# Nanobody variants against an archaeal aldehyde ferredoxin oxidoreductase domain protein

The surface that the nanobody covered combined helices, strands and short loops. One helix presented acidic side chains beside a tyrosine and a tryptophan, while the strands offered both polar and nonpolar groups. The target was an aldehyde ferredoxin oxidoreductase C-terminal domain-containing protein from Archaea, possibly represented here by a single domain.

Target sequence: MTRDYRDIGSGKVLSINISGNEFLGKITLGLWDKLGFAPKTEEDCKIVGRICRNYLKYQEWQEYSSFKYFQEKCGLEKLSKYDIEWLEEVADFFENAKGIDPDY

Starting nanobody (VHH): EVQLVESGGGLVQPGGSLRLSCAASGFPIYRATMSWVRQAPGKGLEWIGRILTAGRVRYNPSLKSLVTISRDNSKNTLYLQMNSLRAEDTATYYCAKSDGGFAGDSDDDYDADYWGQGTTVTVSS

The predicted pose of the binder on its target:
């Protein structure tokens, strides 16, 4: 199910689809699911945002052929151009969020 | 049913400005990746740019300084602001919808699920 998230600080809305929720669960090693698919506090938002940002940094390394062996060893996925753009949006949203509106 | 209706086209003088609108229905616009694409007479499609679900915008580098893409979620409407218009900007302008989010879009900037019928802009002195 697609889910909408409203930042209580800015009022901005982020929409995350089913595949995105599954992906966030995977790259956060289950933290996303433990937070109920909605980090509520500013601190939890920043943790999720930092994890997303670190994963993006790893994707930049994947543009160099020297890291392909490590991708296969670690089971990390190469993201498409659009999925990189999506994850950049997610990282920005959570890094800057003051918390997620629980009633939204 | 998804529908996209472009408006705001017309005749404009060189150097002028124009704002196009795309009214969306059948889905909340912030749940999609929305794009503007144009087609000059006798030419192929030219991707202008896109706005992602949280409002991040990506532009065709050759048009980036000339256009601004925005949206108003409360009106479920996508906008294209064009400035310093030239004769070469004469085209039919389309808005397009792709699924947003992870694994929702292709790497092809022209591969969208739904297209509007377009609005025609003519730049002529």
């Amino acid at each position: 199910m697609t889910r909408d998230y409203r930042d209580i600080g800015s009022g901005k809305v982020l929409s995350i689809n089913i595949s995105g929720n599954e992906f966030l669960g995977k790259i956060t090693l289950g933290l996303w699911d433990k937070l109920g698919f909605a980090p509520k506090t500013e601190e939890d938002c920043k943790i999720v945002g930092r994890i997303c940002r670190n994963y993006l940094k790893y994707q930049e390394w994947q543009e160099y052929s020297s890291f392909k062996y490590f991708q296969e060893k670690c089971g990390l996925e190469k993201l498409s151009k659009y999925d990189i753009e999506w994850l950049e949006e997610v990282a920005d949203f959570f890094e800057n969020a003051k918390g997620i509106d629980p009633d939204y | 049913e998804v529908q996209l209706v472009e408006s705001g086209g017309g005749l404009v003088q060189p150097g002028g400005s124009l704002r196009l609108s795309c009214a969306a229905s059948g889905f909340p616009i912030y749940r999609a990746t929305m794009s503007w694409v144009r087609q000059a007479p006798g030419k192929g499609l030219e991707w202008i740019g896109r706005i992602l679900t949280a409002g991040r915008v990506r532009y065709n580098p050759s048009l980036k300084s000339l256009v601004t893409i925005s949206r108003d979620n409360s009106k479920n409407t996508l906008y294209l602001q064009m400035n310093s218009l030239r004769a070469e900007d004469t085209a039919t302008y389309y808005c397009a919808k792709s699924d947003g989010g992870f694994a929702g879009d292709s790497d092809d900037d022209y591969d969208a699920d739904y297209w509007g019928q377009g609005t025609t802009v003519t730049v002529s002195s």

All structures and binding outcomes described here were computed predictions, not measurements. Residues are numbered sequentially along each chain, without an antibody numbering scheme.

Of the binder's three binding loops, CDR1 lay near target D4 and V13, CDR2 faced the target's acidic E85, E88, E89 and D92, and CDR3 covered the region around target Y82. Each mutant was made from and compared with the current lead, initially the starting design.

Mutant 1. R50D reversed the charge of a CDR2 arginine that formed a salt bridge with target E85, packed against and hydrogen-bonded to Y82, and sat near the like-charged K81. The mutant ranked worse and had no reliable binding pose. Any attraction to target K81 was probably outweighed by losing the salt bridge and placing an acid near E85.

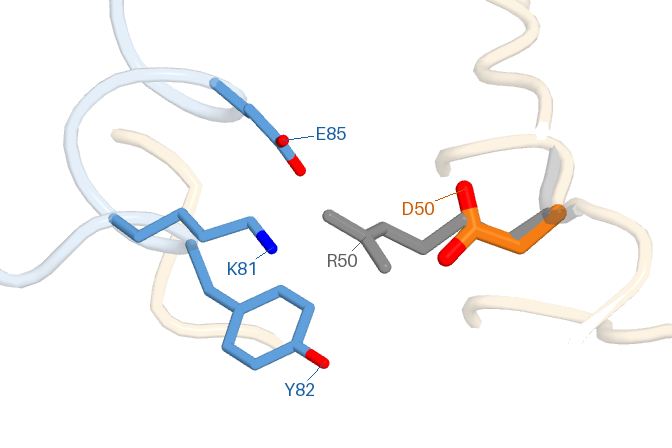
R50D, with the old side chain in gray, the new one in orange, and target K81, Y82 and E85 in blue. Only one of the repeated predictions is pictured each time, with dashes for its possible hydrogen bonds; some don't hold up in repeat predictions, and the text doesn't count them.

Mutant 2. In CDR1, R31S shortened an arginine that touched target T2 and paired with D4. It scored below the current lead, and its placement was uncertain. Serine has neither the reach nor the charge for that salt bridge, which may explain the drop.

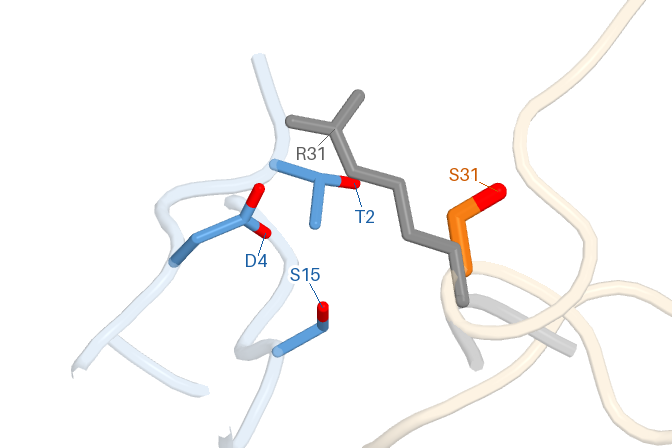
R31S beside target T2, D4 and S15.

Mutant 3. R58K exchanged one basic residue for another in CDR2, where arginine made salt bridges with target E85 and E88. The ranking hardly moved, so arginine stayed. Lysine still lay against target E85 and paired with E88, suggesting that either long, positive side chain could serve.

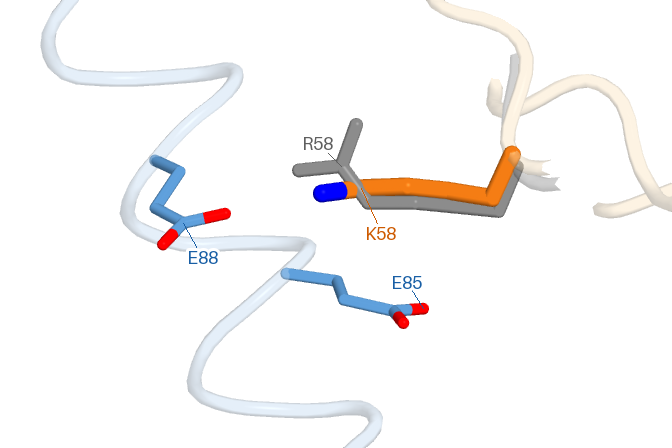
R58K with target E85 and E88.

Mutant 4. R50Q put a neutral amide in place of the CDR2 arginine that contacted target Y82 and E85. The mutation was computed to be unfavorable, and no dependable pose emerged. Since neutral and acidic replacements both fell short, arginine's pairing with target E85 probably mattered more than its repulsion from K81.

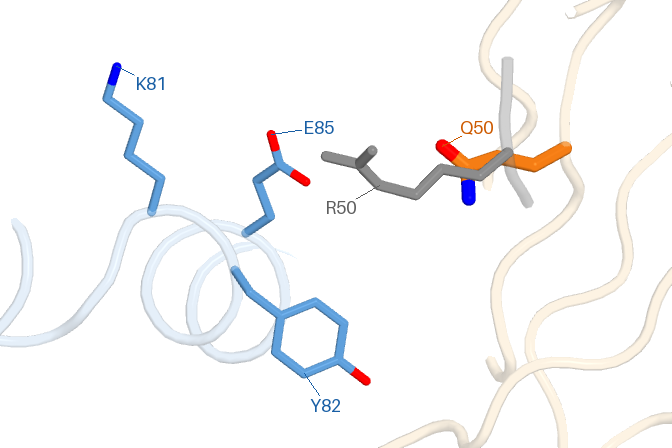
R50Q near target K81, Y82 and E85.

Mutant 5. D109W replaced a CDR3 aspartate that formed a salt bridge with target K81 and hydrogen bonds with Y82. This mutant ranked worse. It could not be placed with confidence, but a bulky, uncharged indole would be a poor substitute for a carboxylate next to a lysine.

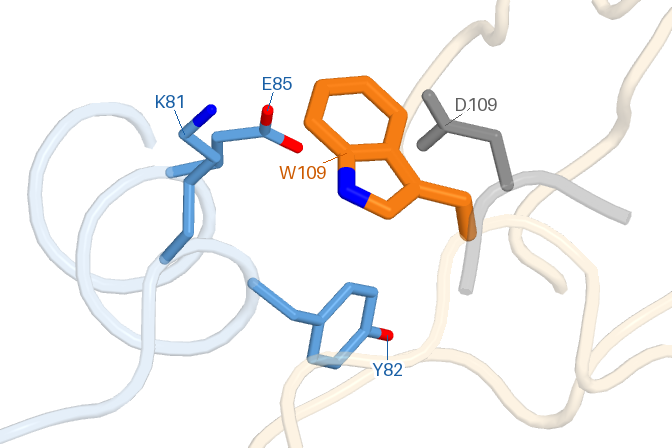
D109W alongside target K81, Y82 and E85.

Mutant 6. A103R lengthened a CDR3 residue whose only contact was a backbone hydrogen bond to target D83. It scored far above the starting design and became the current lead. Arginine kept that bond and added packing against target Y82, and its charge may have suited the acidic surroundings. Elsewhere, binder T33 gained a hydrogen bond to target Y82, binder T53 bonded to the backbone of target S15, and binder L52 reached target W86. Binder R50, D105 and D108 gave up some contact with target Y82, so the benefit may reflect a wider resettling of the interface.

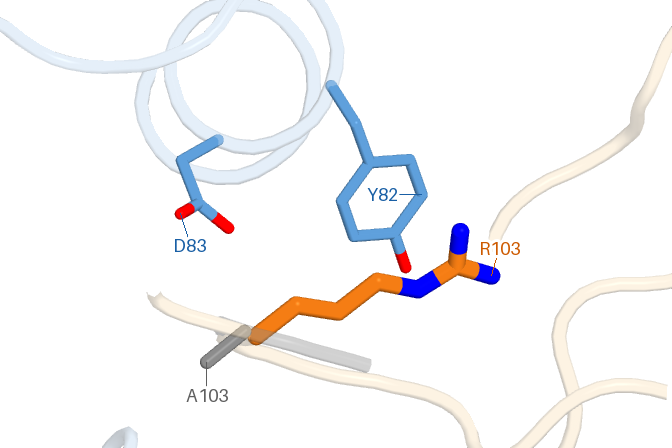
A103R with target Y82 and D83.

Mutant 7. G100S added a small side chain in CDR3, where the backbone hydrogen-bonded to target N17. It scored about level with the current lead and was not kept. That bond survived, although a few contacts elsewhere disappeared, including binder L52 against target W86. Serine apparently fitted without offering any advantage.

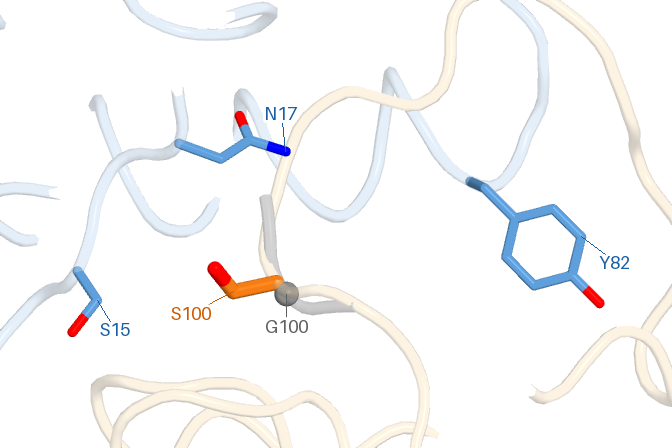
G100S near target S15, N17 and Y82.

Mutant 8. D105G removed a CDR3 aspartate that by then only grazed target D83. The mutation was computed to be favorable and joined A103R in the current lead. Glycine itself made only marginal contact with target S80 and D83, while binder F102 gained a backbone hydrogen bond to target S19. Removing an acid near another acid may have eased repulsion, or glycine may have let the loop settle more comfortably.

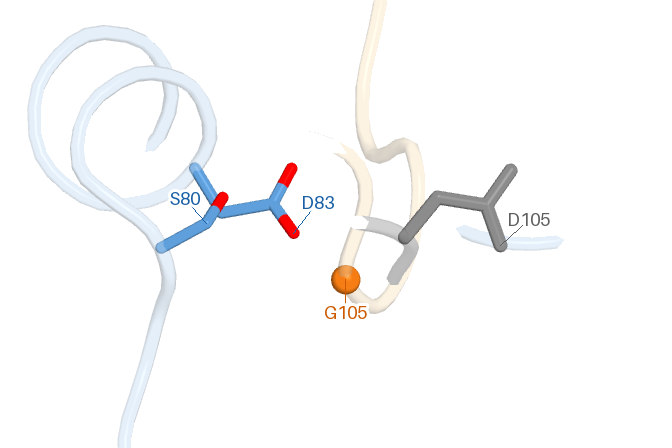
D105G beside target S80 and D83.

Mutant 9. R56M took the charge off a CDR2 residue that lay against target E88 and E89 and formed salt bridges with E88 and D92. The mutant ranked better, and R56M was carried forward. Methionine gave up the salt bridges, kept a backbone hydrogen bond to target E89 and extended its packing to E85. Exposed salt bridges often contribute little because water competes for the charges, so covering the glutamates' nonpolar stems may have been worth more.

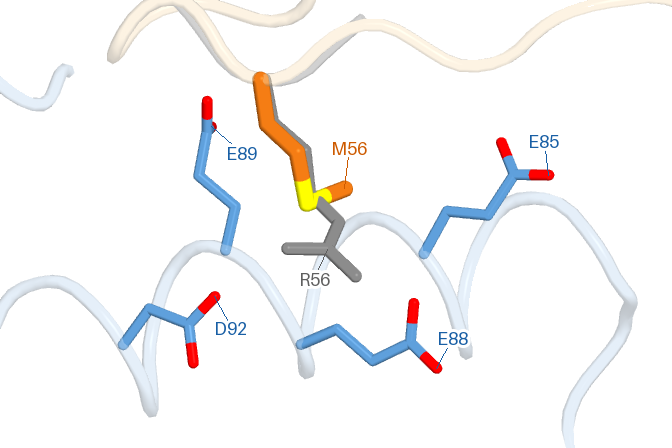
R56M with target E85, E88, E89 and D92.

Mutant 10. L52V trimmed a CDR2 leucine nestled among target Y82, E85, W86 and E89. It scored far below the current lead, with no trustworthy pose. Valine is also hydrophobic, but it is shorter and branches closer to the backbone, so it probably could not fill the same space.

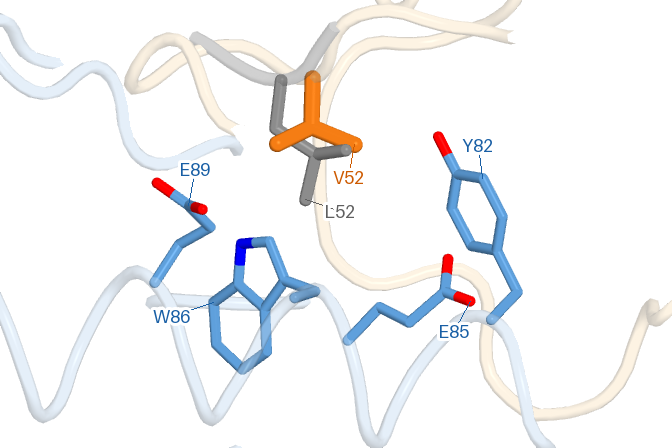
L52V among target Y82, E85, W86 and E89.

Mutant 11. T53K replaced a CDR2 threonine that rested on target S15 and hydrogen-bonded to its backbone. The mutant ranked far worse. Lysine retained a backbone hydrogen bond to target E89 but lost the S15 contacts, and binder Y30 and T33 lost contacts with target V13 and Y82, respectively. A long side chain seemed unable to reproduce threonine's close polar fit.

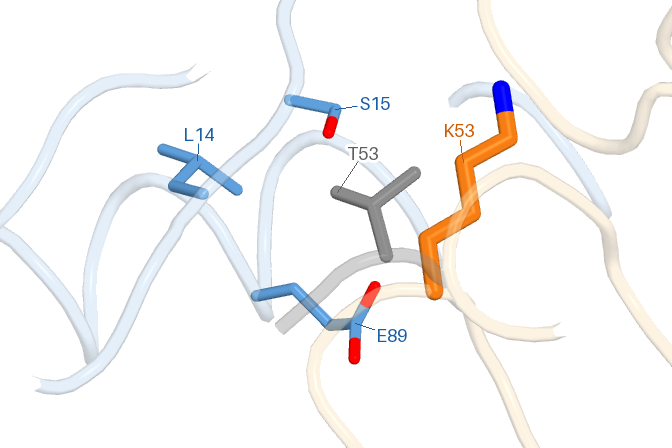
T53K near target L14, S15 and E89.

Mutant 12. G101Q gave a side chain to a CDR3 glycine whose backbone hydrogen-bonded to target Y82. It was computed to be unfavorable. Glutamine touched target I16 and N17 and bonded to the N17 backbone, but the bond to Y82 vanished, as did binder L52's packing on that tyrosine. The new contacts probably did not repay the disturbance around target Y82.

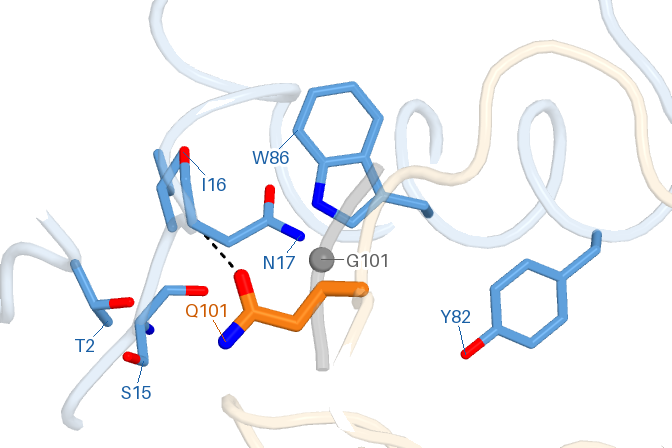
G101Q with target I16, N17, Y82 and W86.

Mutant 13. A54V enlarged a CDR2 alanine that sat against target L14 and E89. This mutant ranked far worse, even though valine kept those contacts and also reached target K12 and F93. The contacts alone did not explain the result, though crowding in a tight space is one possibility.

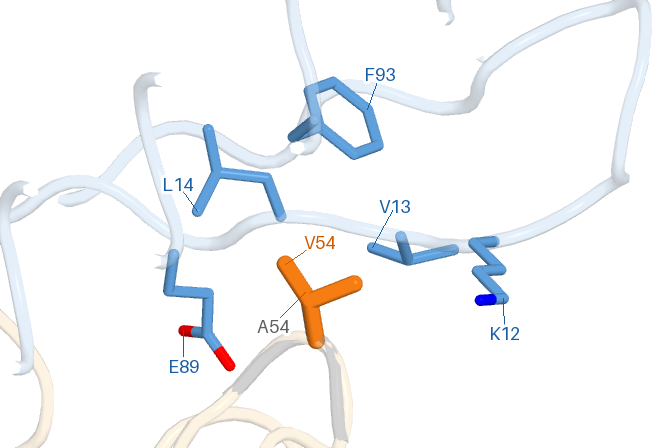
A54V beside target K12, L14, E89 and F93.

Mutant 14. T53D introduced an acid at the CDR2 threonine that bonded to the backbone of target S15 and, through its own backbone, to E89. The mutation was computed to be strongly unfavorable and left the pose uncertain. Aspartate lacks threonine's hydroxyl donor and may also have been repelled by target E89.

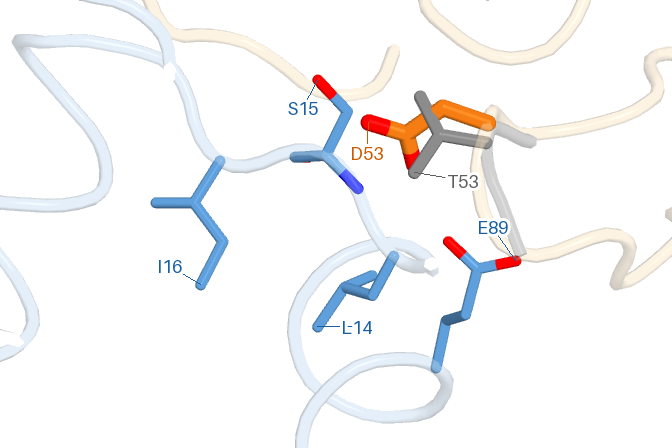
T53D near target L14, S15, I16 and E89.

Mutant 15. T53L placed a nonpolar side chain where the same threonine met target S15. It scored far below the current lead. Leucine touched S15 without the hydrogen bond, and the neighboring binder residues L52 and A54 lost some packing. With basic, acidic and nonpolar replacements all faring badly, threonine's small size and hydroxyl were the likely requirements.

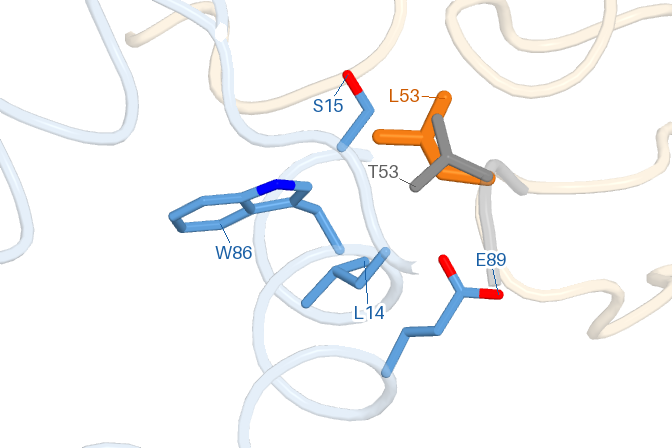
T53L with target L14, S15, W86 and E89.

Mutant 16. In CDR1, T33A shortened a threonine that packed against and hydrogen-bonded to target Y82. The ranking was essentially unchanged, and the current lead was retained. Alanine still touched the tyrosine, and binder D99 gained a backbone hydrogen bond to it. This hydroxyl therefore seemed dispensable, or its loss was offset.

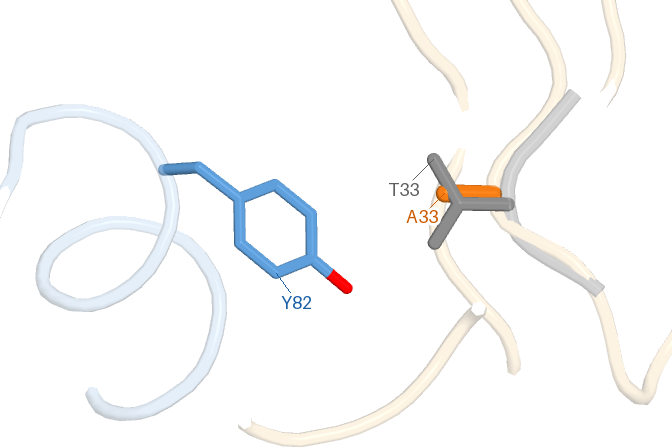
T33A beside target Y82.

Mutant 17. L52R put a charge at the CDR2 leucine surrounded by target Y82, E85, W86 and E89. The mutant ranked worse. Arginine formed a salt bridge with target E85 but no longer packed on E89, and binder G101 and F102 lost backbone hydrogen bonds to target Y82 and S19, respectively. Together with L52V, this suggested that leucine's shape mattered more than an added charge pair.

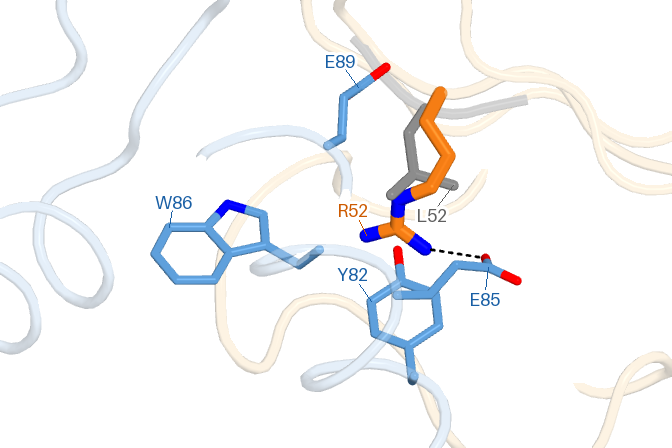
L52R among target Y82, E85, W86 and E89.

Mutant 18. R103M replaced the CDR3 arginine that lay against target Y82 and made a backbone hydrogen bond to D83. It scored below the current lead. Methionine preserved both contacts, although binder L52 lost its packing on target Y82 and W86. Length alone apparently did not account for arginine's advantage, and its positive charge may have contributed.

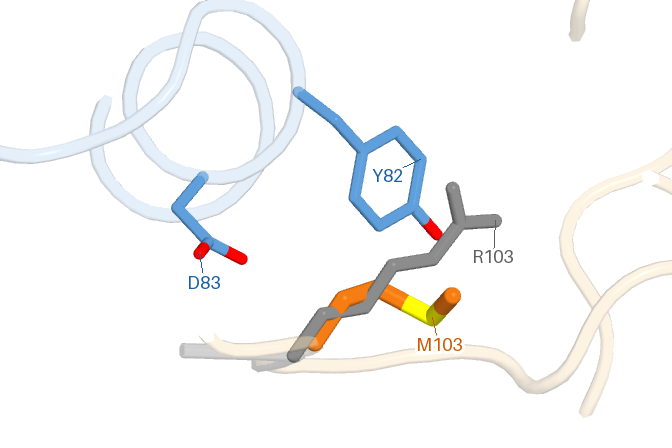
R103M with target Y82 and D83.

Mutant 19. R31Y substituted an aromatic ring for the CDR1 arginine paired with target D4. The mutation was computed to be highly unfavorable. Tyrosine touched D4 and hydrogen-bonded to it but could not form a salt bridge. As with R31S, the missing positive charge was the likely cause.

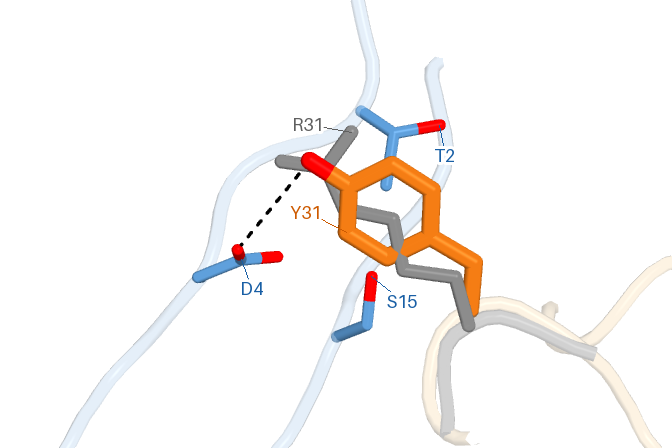
R31Y near target T2, D4 and S15.

The best design overall was mutant 9, which carried R56M+A103R+D105G. It ranked far better than the starting design, and its interface was predicted with confidence.

Final sequence: EVQLVESGGGLVQPGGSLRLSCAASGFPIYRATMSWVRQAPGKGLEWIGRILTAGMVRYNPSLKSLVTISRDNSKNTLYLQMNSLRAEDTATYYCAKSDGGFRGGSDDDYDADYWGQGTTVTVSS

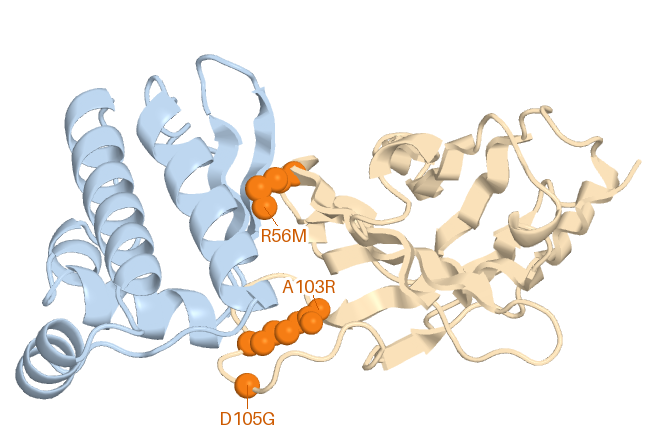
The final complex, with the target in pale blue, the binder in pale orange, and the side chains that differ from the start as orange spheres.

The predictions favored a binder with a closely fitted CDR2: leucine at 52 against target Y82 and W86, threonine at 53 bonding to the backbone of target S15, and a small alanine at 54 beside target L14. They also favored specific charge pairs, namely binder R31 with target D4, binder R50 with target E85, and binder D109 with target K81. Either arginine or lysine served at binder position 58, whereas methionine was preferred to arginine at 56 despite its acidic neighbors.

In CDR3, the preferred residues were arginine at 103 and glycine at 101 and 105. Binder F102 packed among target F23, L79 and W86, although no mutation tested its importance. Binder positions 33 and 100 tolerated the small changes tried. For predicted binding, the things to avoid were removing the charges at binder positions 31, 50, 103 or 109, leaving an acid at 105 near target D83, and reshaping binder residues 52 to 54, even when a replacement added contacts.